How can a small helical binder cover a patch of oily side chains while accommodating the charges around it? That is the problem posed by this site on a bacterial DUF433 domain-containing protein, where phenylalanine, leucine and methionine lie beside glutamate and arginine on a mostly helical surface. All structures and binding effects described here are computed estimates, untested by experiment.

Target sequence: MPEINWRNFIHSDPEILLGKPVVKGTRLSVEFILGLFANGWTERQIIENYPTLTKESLRAVFAFSAECMREEALYTIPSGTN

Starting minibinder, 65 residues: SDDAEALRILKDVAAEVQKYGFDGEGRKKAIKALEAGKKELKKLDSDLAKKVIKRIDAMIKMLKA

Structure prediction before any mutation:
Amino acid sequence: MPEINWRNFIHSDPEILLGKPVVKGTRLSVEFILGLFANGWTERQIIENYPTLTKESLRAVFAFSAECMREEALYTIPSGTN
Amino acid sequence: SDDAEALRILKDVAAEVQKYGFDGEGRKKAIKALEAGKKELKKLDSDLAKKVIKRIDAMIKMLKA
């Protein structure tokens, strides 16, 4: 299965949501979309209610989220105390 | 520290998830990796661990959707 290049679908623009990552051509942030899934929305429900989103852009949201996990593990300084 | 352990678990989960595709058996393996990481993170007393668990839950739901 071809790997989705999230850079084709997601960008940050300082004039859009203060630079939060959004799906290109929309004002829908990665954080907002993850919240829909967290609240039990299905892919179908999301696309029906936000038709500017596609299966490919949602796969890009997943890929971006996985990259963010990796970057946080690399660049976050752990607290050595409580 | 629990924050340091949370970051180690996050690193391991991220590596496992990046190996697998979004469909088919890769999807099932990614879900298993995310669920295993979540179980380990739940043992920790860390605000960082709590944030990571919420992201993991959203990602699992994406894979099941």

Each candidate mutates the binder and is compared with the best design so far, from which it is made.

## Candidate 1

What happens when Phe22Trp enlarges a loop residue and Ala58Val enlarges one in helix 3? Predicted affinity is higher, and both mutations carry forward. Position 22 still rests against the target's Arg59 and Phe62, and position 58 against its Leu34. Fuller packing may outweigh losses elsewhere, including binder Gln18's hydrogen bond to target Glu67, but this pairing cannot apportion credit.

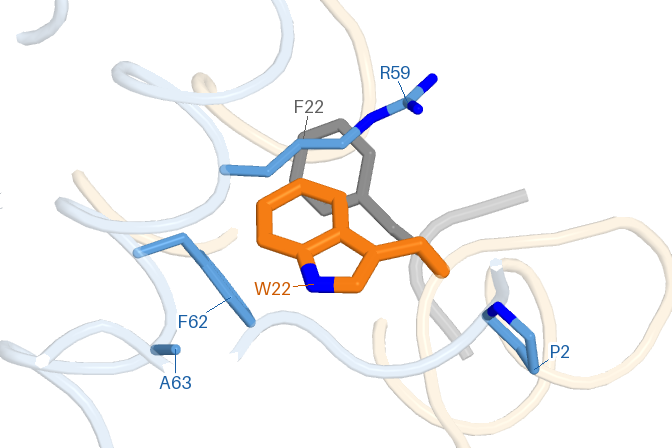
Phe22Trp beside target Arg59 and Phe62, with the old side chain gray, the new one orange and target residues blue. In every panel, a dashed line is a polar contact in that particular model; the text follows the consensus of the predictions, so the two can differ.

## Candidate 2

How does the binder respond to Trp22Ile in the loop with Met59Phe in helix 3? Its predicted affinity is far lower, with no reliable bound structure. Isoleucine offers less surface than tryptophan, while a rigid ring may fit poorly where flexible Met59 meets target Phe62, Ser65, Ala66 and Met69.

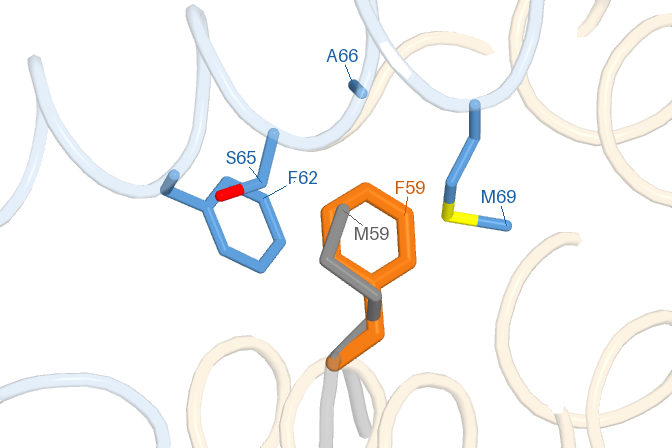
Met59Phe among target Phe62, Ser65, Ala66 and Met69.

## Candidate 3

What about adding tryptophans through Gln18Trp and Val58Trp? The pair gives much lower predicted affinity and an uncertain placement. Gln18, in helix 1, only grazes target Ala66, Glu67 and Arg70, whereas Val58 already leans on target Leu34. Either bulky ring might crowd the interface.

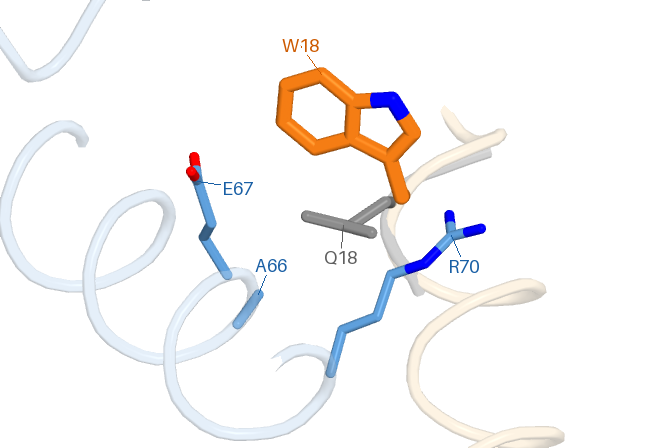
Gln18Trp overlaid on the earlier pose, near target Ala66, Glu67 and Arg70.

## Candidate 4

What does Leu63Ala do in helix 3? It sharply lowers predicted affinity, leaving no dependable model of the complex. Leu63 touches the target's Phe62, and alanine's methyl group is probably too short to cover that ring or support the neighboring binder side chains.

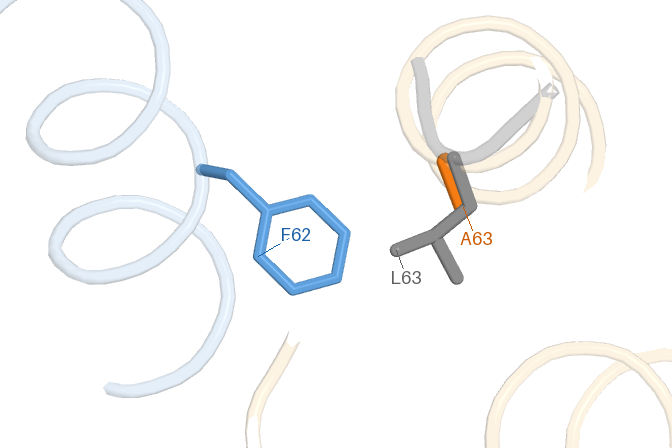
Leu63Ala overlaid on the earlier pose, beside target Phe62.

## Candidate 5

How does a polar amide fare in helix 1, through Leu10Gln? Predicted affinity is far higher, making this the best design so far. Gln10 keeps leucine's contacts with target Met69 and Ala73 and adds a hydrogen bond to the backbone of that methionine. The likely benefit is a directional anchor from a side chain still long enough to pack.

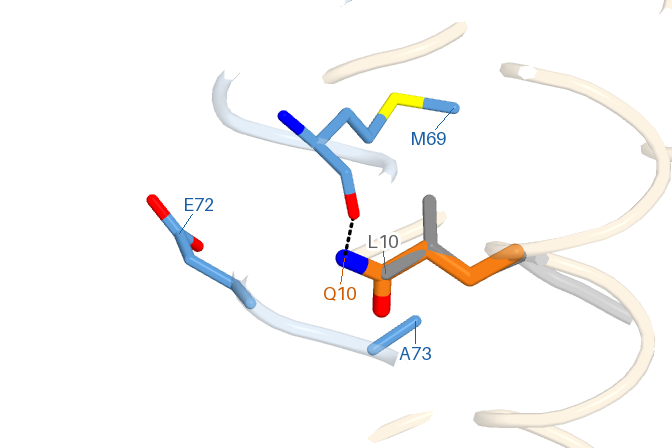
Leu10Gln with target Met69, Glu72 and Ala73.

## Candidate 6

What follows when Arg55Tyr exchanges a charge for a ring in helix 3? Predicted affinity is lower. Arg55 lies against target Met69 and forms a salt bridge with target Glu72. Tyrosine keeps the former contact and reaches the target's Leu34, Ser65, Leu74 and Ile77, while binder Lys11 takes over the salt bridge. The broader packing apparently fails to repay the loss of arginine's charge pairing and of some helix 1 contacts.

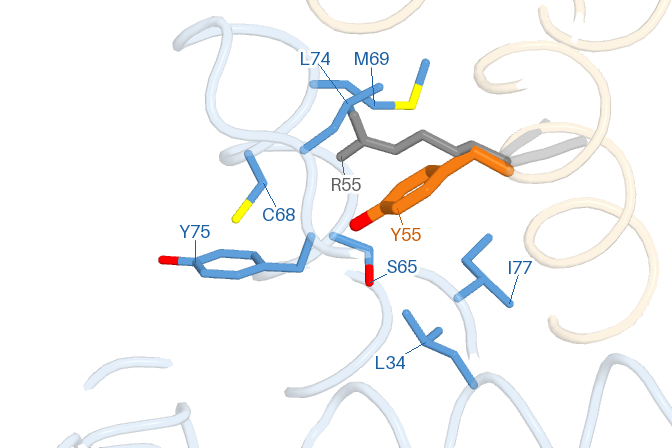
Arg55Tyr amid target Leu34, Ser65, Met69, Leu74 and Ile77.

## Candidate 7

Where do Leu7Ile and Gln10Leu, both in helix 1, take the design? They lead to much lower predicted affinity. Position 7 keeps target Thr76 but trades target Pro78 for Ile77. Leu10 packs as glutamine does but cannot make its hydrogen bond. Given candidate 5, that loss is the likelier cause, though Ile7 may contribute.

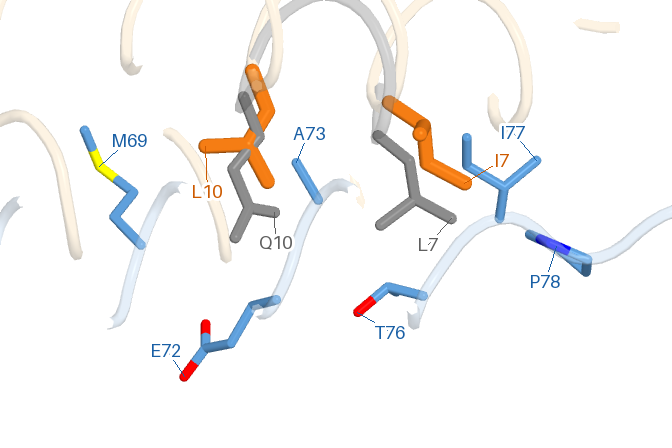
Gln10Leu and Leu7Ile with target Met69, Ala73, Thr76, Ile77 and Pro78.

## Candidate 8

What is the effect of Gln18Gly together with Met62Glu? Predicted affinity is far lower, and the binder cannot be placed with confidence. Met62, in helix 3, nestles among target Leu34, Phe37, Val61 and Phe62, where burying a carboxylate should be costly. Glycine could also loosen helix 1.

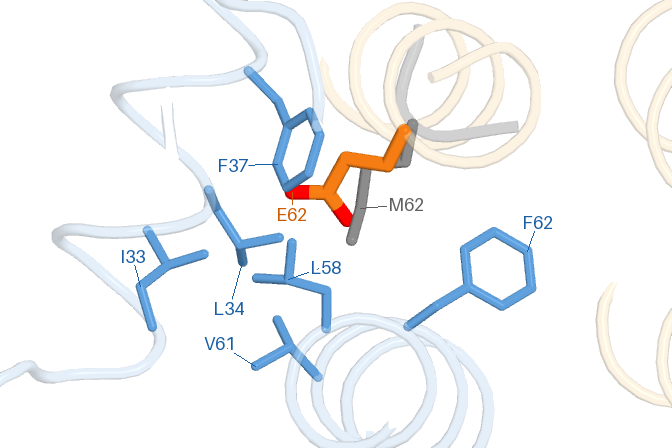
Met62Glu overlaid on the earlier pose, among target Leu34, Phe37, Val61 and Phe62.

## Candidate 9

How much changes when Asp23Glu lengthens a loop side chain by one carbon? Predicted affinity ends up much lower. Asp23 sits near the like charge of target Glu3, while Glu23 only brushes target Arg59. The binder shifts, separating its Gln10 from target Ala73 and its Lys11 from target Leu74. That movement may matter, but the local contacts do not explain so large an effect.

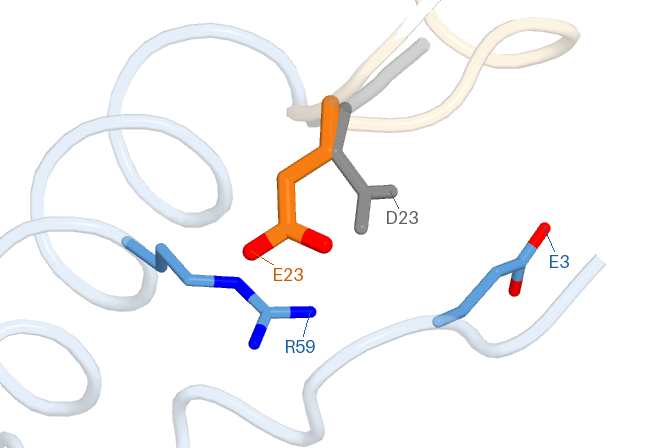
Asp23Glu with target Glu3 and Arg59.

## Candidate 10

What comes of adding hydrophobic bulk with Ala14Ile and Met59Phe? The result is far lower predicted affinity and no trustworthy binding arrangement. Ala14, in helix 1, meets target Met69 and Arg70, and binder Met59 touches the same methionine. Branched or rigid replacements might both be awkward here.

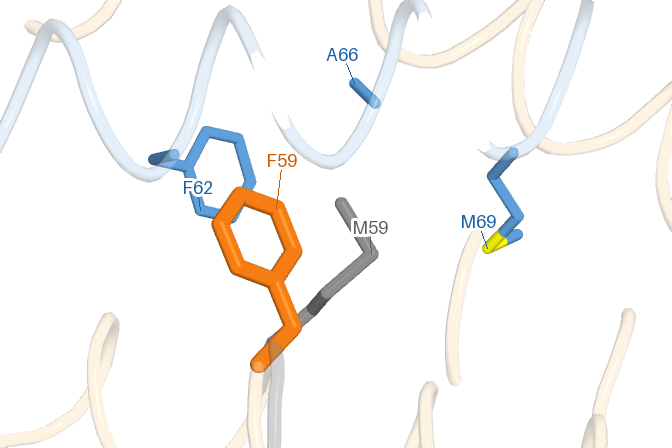
Met59Phe overlaid on the earlier pose, beside target Phe62, Ala66 and Met69.

## Candidate 11

What if Val58Ala restores the starting residue in helix 3? Predicted affinity is markedly lower. Valine presses against target Leu34 and Ala38, which alanine hardly reaches, and binder Met62 also loses contact with that leucine. This single mutation shows that valine matters in the current design, probably by filling out the hydrophobic contact.

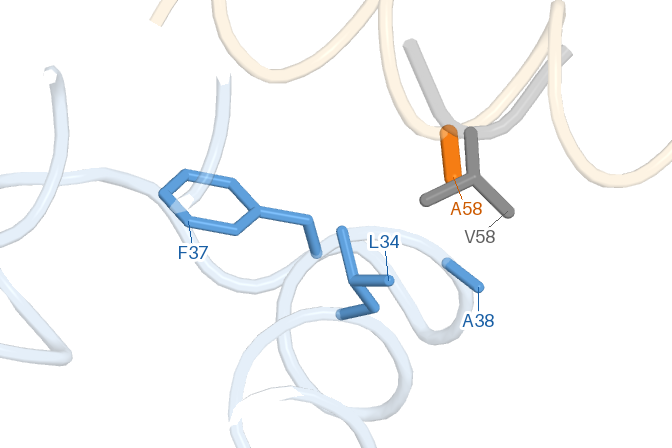
Val58Ala facing target Leu34, Phe37 and Ala38.

## Candidate 12

How do Lys11Ser and Met62Lys, which relocate a positive charge, affect binding? They yield much lower predicted affinity, with the complex unresolved. Serine may be too short to keep Lys11's contact with target Leu74, and Lys62 would bring a charge into methionine's oily surroundings.

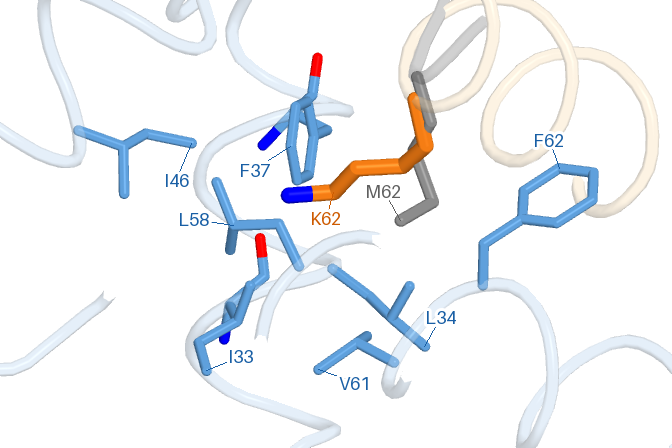
Met62Lys overlaid on the earlier pose, among target Leu34, Phe37, Val61 and Phe62.

## Candidate 13

What does Met59Trp do by itself? Predicted affinity is far lower, and no convincing pose emerges. Methionine can bend to fit target Phe62, Ala66 and Met69. Tryptophan is also hydrophobic, so its size and rigidity are the probable obstacles.

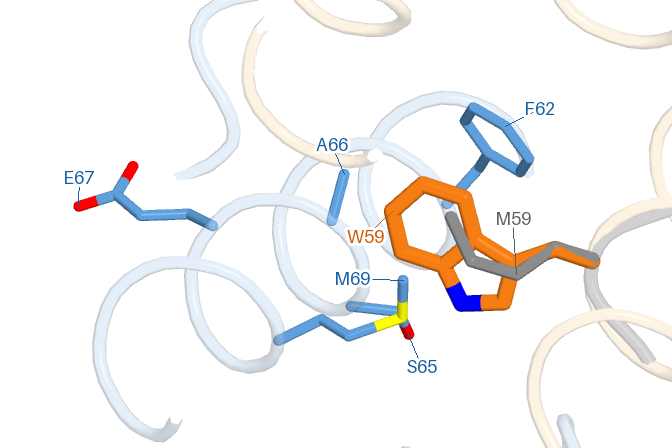
Met59Trp overlaid on the earlier pose, near target Phe62, Ala66 and Met69.

## Candidate 14

How does the design take the opposite charges of Ala4Glu and Met62Lys? Its predicted affinity is much lower and its orientation uncertain. Ala4, early in helix 1, touches the nonpolar ring of target Pro78, and Met62 occupies the hydrophobic patch around target Phe37. Either charge might have to shed water without finding a partner.

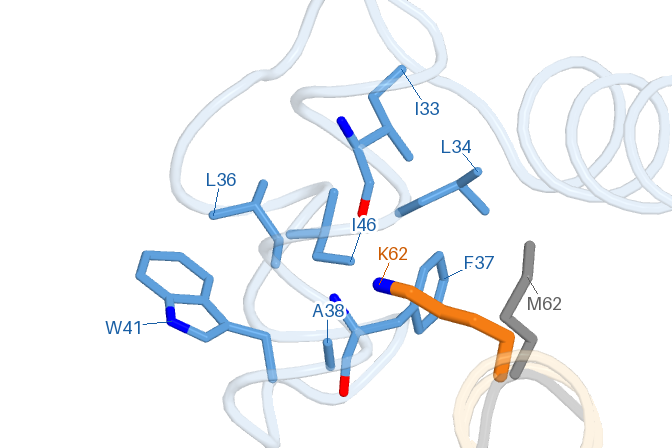
Met62Lys overlaid on the earlier pose, near target Leu34, Phe37, Ala38 and Trp41.

## Candidate 15

What happens when Asp3Asn accompanies Met59Trp? Again predicted affinity is far lower, without a reliable complex. Asp3, in helix 1, hydrogen-bonds to target Ser79, as asparagine could in principle. Candidate 13 shows that the tryptophan alone suffices for such a loss.

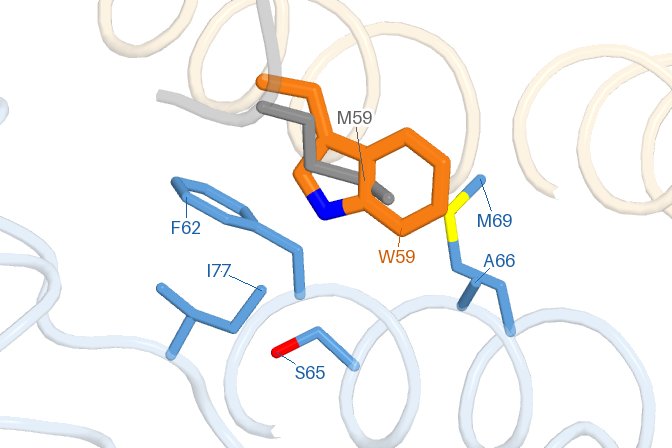
Met59Trp with target Phe62, Ser65, Ala66, Met69 and Ile77.

## Candidate 16

What comes of the larger side chains in Ala14Met and Leu48Trp? Predicted affinity is higher, and both join the best design so far. Met14 retains alanine's contacts with target Met69 and Arg70 and extends to its Ala66. In helix 3, Leu48 has no consistent target partner, whereas Trp48 lies against target Glu72 and Thr76. Binder Gln10 also gains a hydrogen bond to that glutamate, and binder Leu7 reaches target Ala73. Wider coverage plausibly explains the gain, which belongs to the pair.

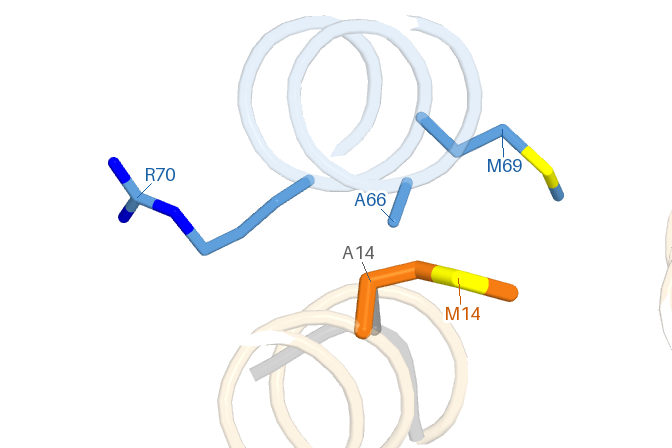
Ala14Met beside target Ala66, Met69 and Arg70.

## Candidate 17

How do Asp23His in the loop and Ala65Arg at the binder's end play out? They give much lower predicted affinity and no well-defined pose. Asp23 now lacks a lasting target contact, while Ala65 tucks against target Phe37 and Thr42. Long, charged arginine may not fit there, although candidate 9 shows that position 23 is sensitive too.

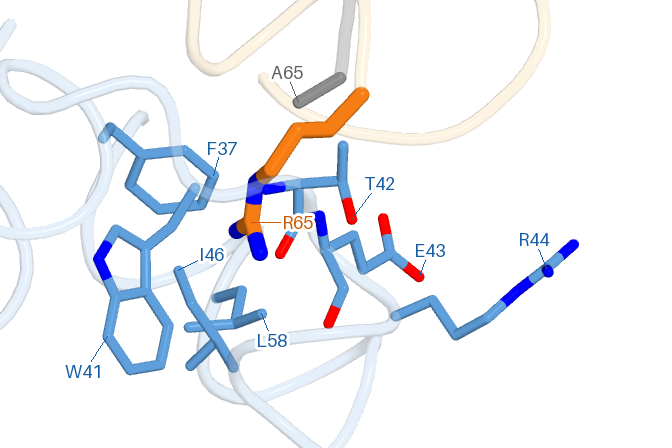
Ala65Arg overlaid on the earlier pose, near target Phe37, Trp41, Thr42 and Glu43.

## Candidate 18

What results from trimming side chains with Trp22Phe and Met62Ala? Predicted affinity is far lower, and the bound geometry is unclear. Both original residues touch target Phe62. Phenylalanine makes that contact in the starting design, but alanine would probably leave a cavity in the hydrophobic patch. Both mutations may contribute.

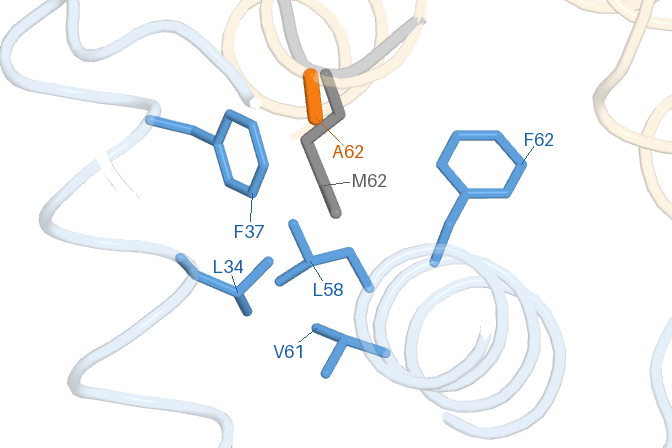
Met62Ala overlaid on the earlier pose, among target Leu34, Phe37, Val61 and Phe62.

## Candidate 19

What do the hydroxyl groups of Ala15Thr and Ala65Thr bring? Predicted affinity is about the same, and neither mutation is kept. Position 15, in helix 1, skims target Arg70 either way. Thr65 keeps target Thr42 and exchanges contact with target Phe37 for a hydrogen bond to the backbone of target Glu43, possibly an even trade.

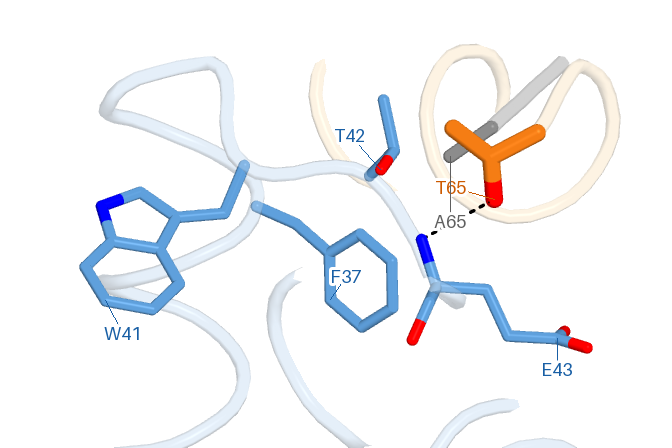
Ala65Thr with target Phe37, Trp41, Thr42 and Glu43.

## What the predictions favor

Candidate 16 is the best overall, with far higher predicted affinity than the start. It carries Leu10Gln, Ala14Met, Phe22Trp, Leu48Trp and Ala58Val.

Final sequence: SDDAEALRIQKDVMAEVQKYGWDGEGRKKAIKALEAGKKELKKLDSDWAKKVIKRIDVMIKMLKA

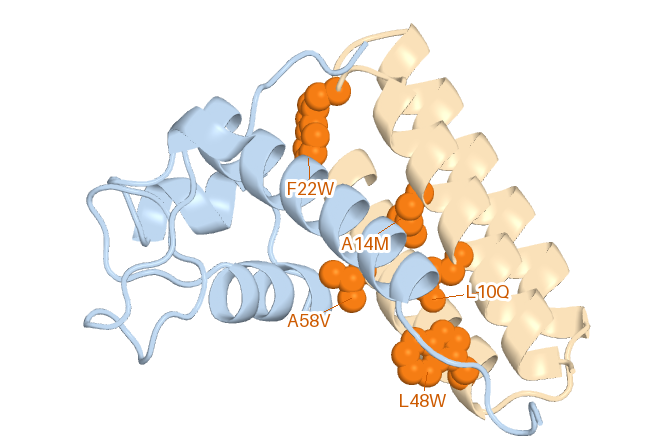
The final complex, with the target pale blue, the binder pale orange and side chains that differ from the start as orange spheres.

The predictions favor a closely fitted hydrophobic center, with binder Val58, Met59, Met62 and Leu63 covering the target surface around Leu34, Phe37 and Phe62. They disfavor alanine at binder position 58 or 63 and tryptophan at 59. Phenylalanine at 59, and a charge or alanine at 62, also look unfavorable, though these appear only alongside other mutations.

Around that center, the models favor a binder glutamine at position 10 that both packs and hydrogen-bonds to the backbone of target Met69, and an arginine at 55 paired with target Glu72. Binder Met14, Trp22 and Trp48 supply broad packing, each supported only as part of a pair, and aspartate is preferred to glutamate at loop position 23. Overall, predicted affinity is highest with nonpolar side chains sized to the available space and polar groups placed where the target offers a partner.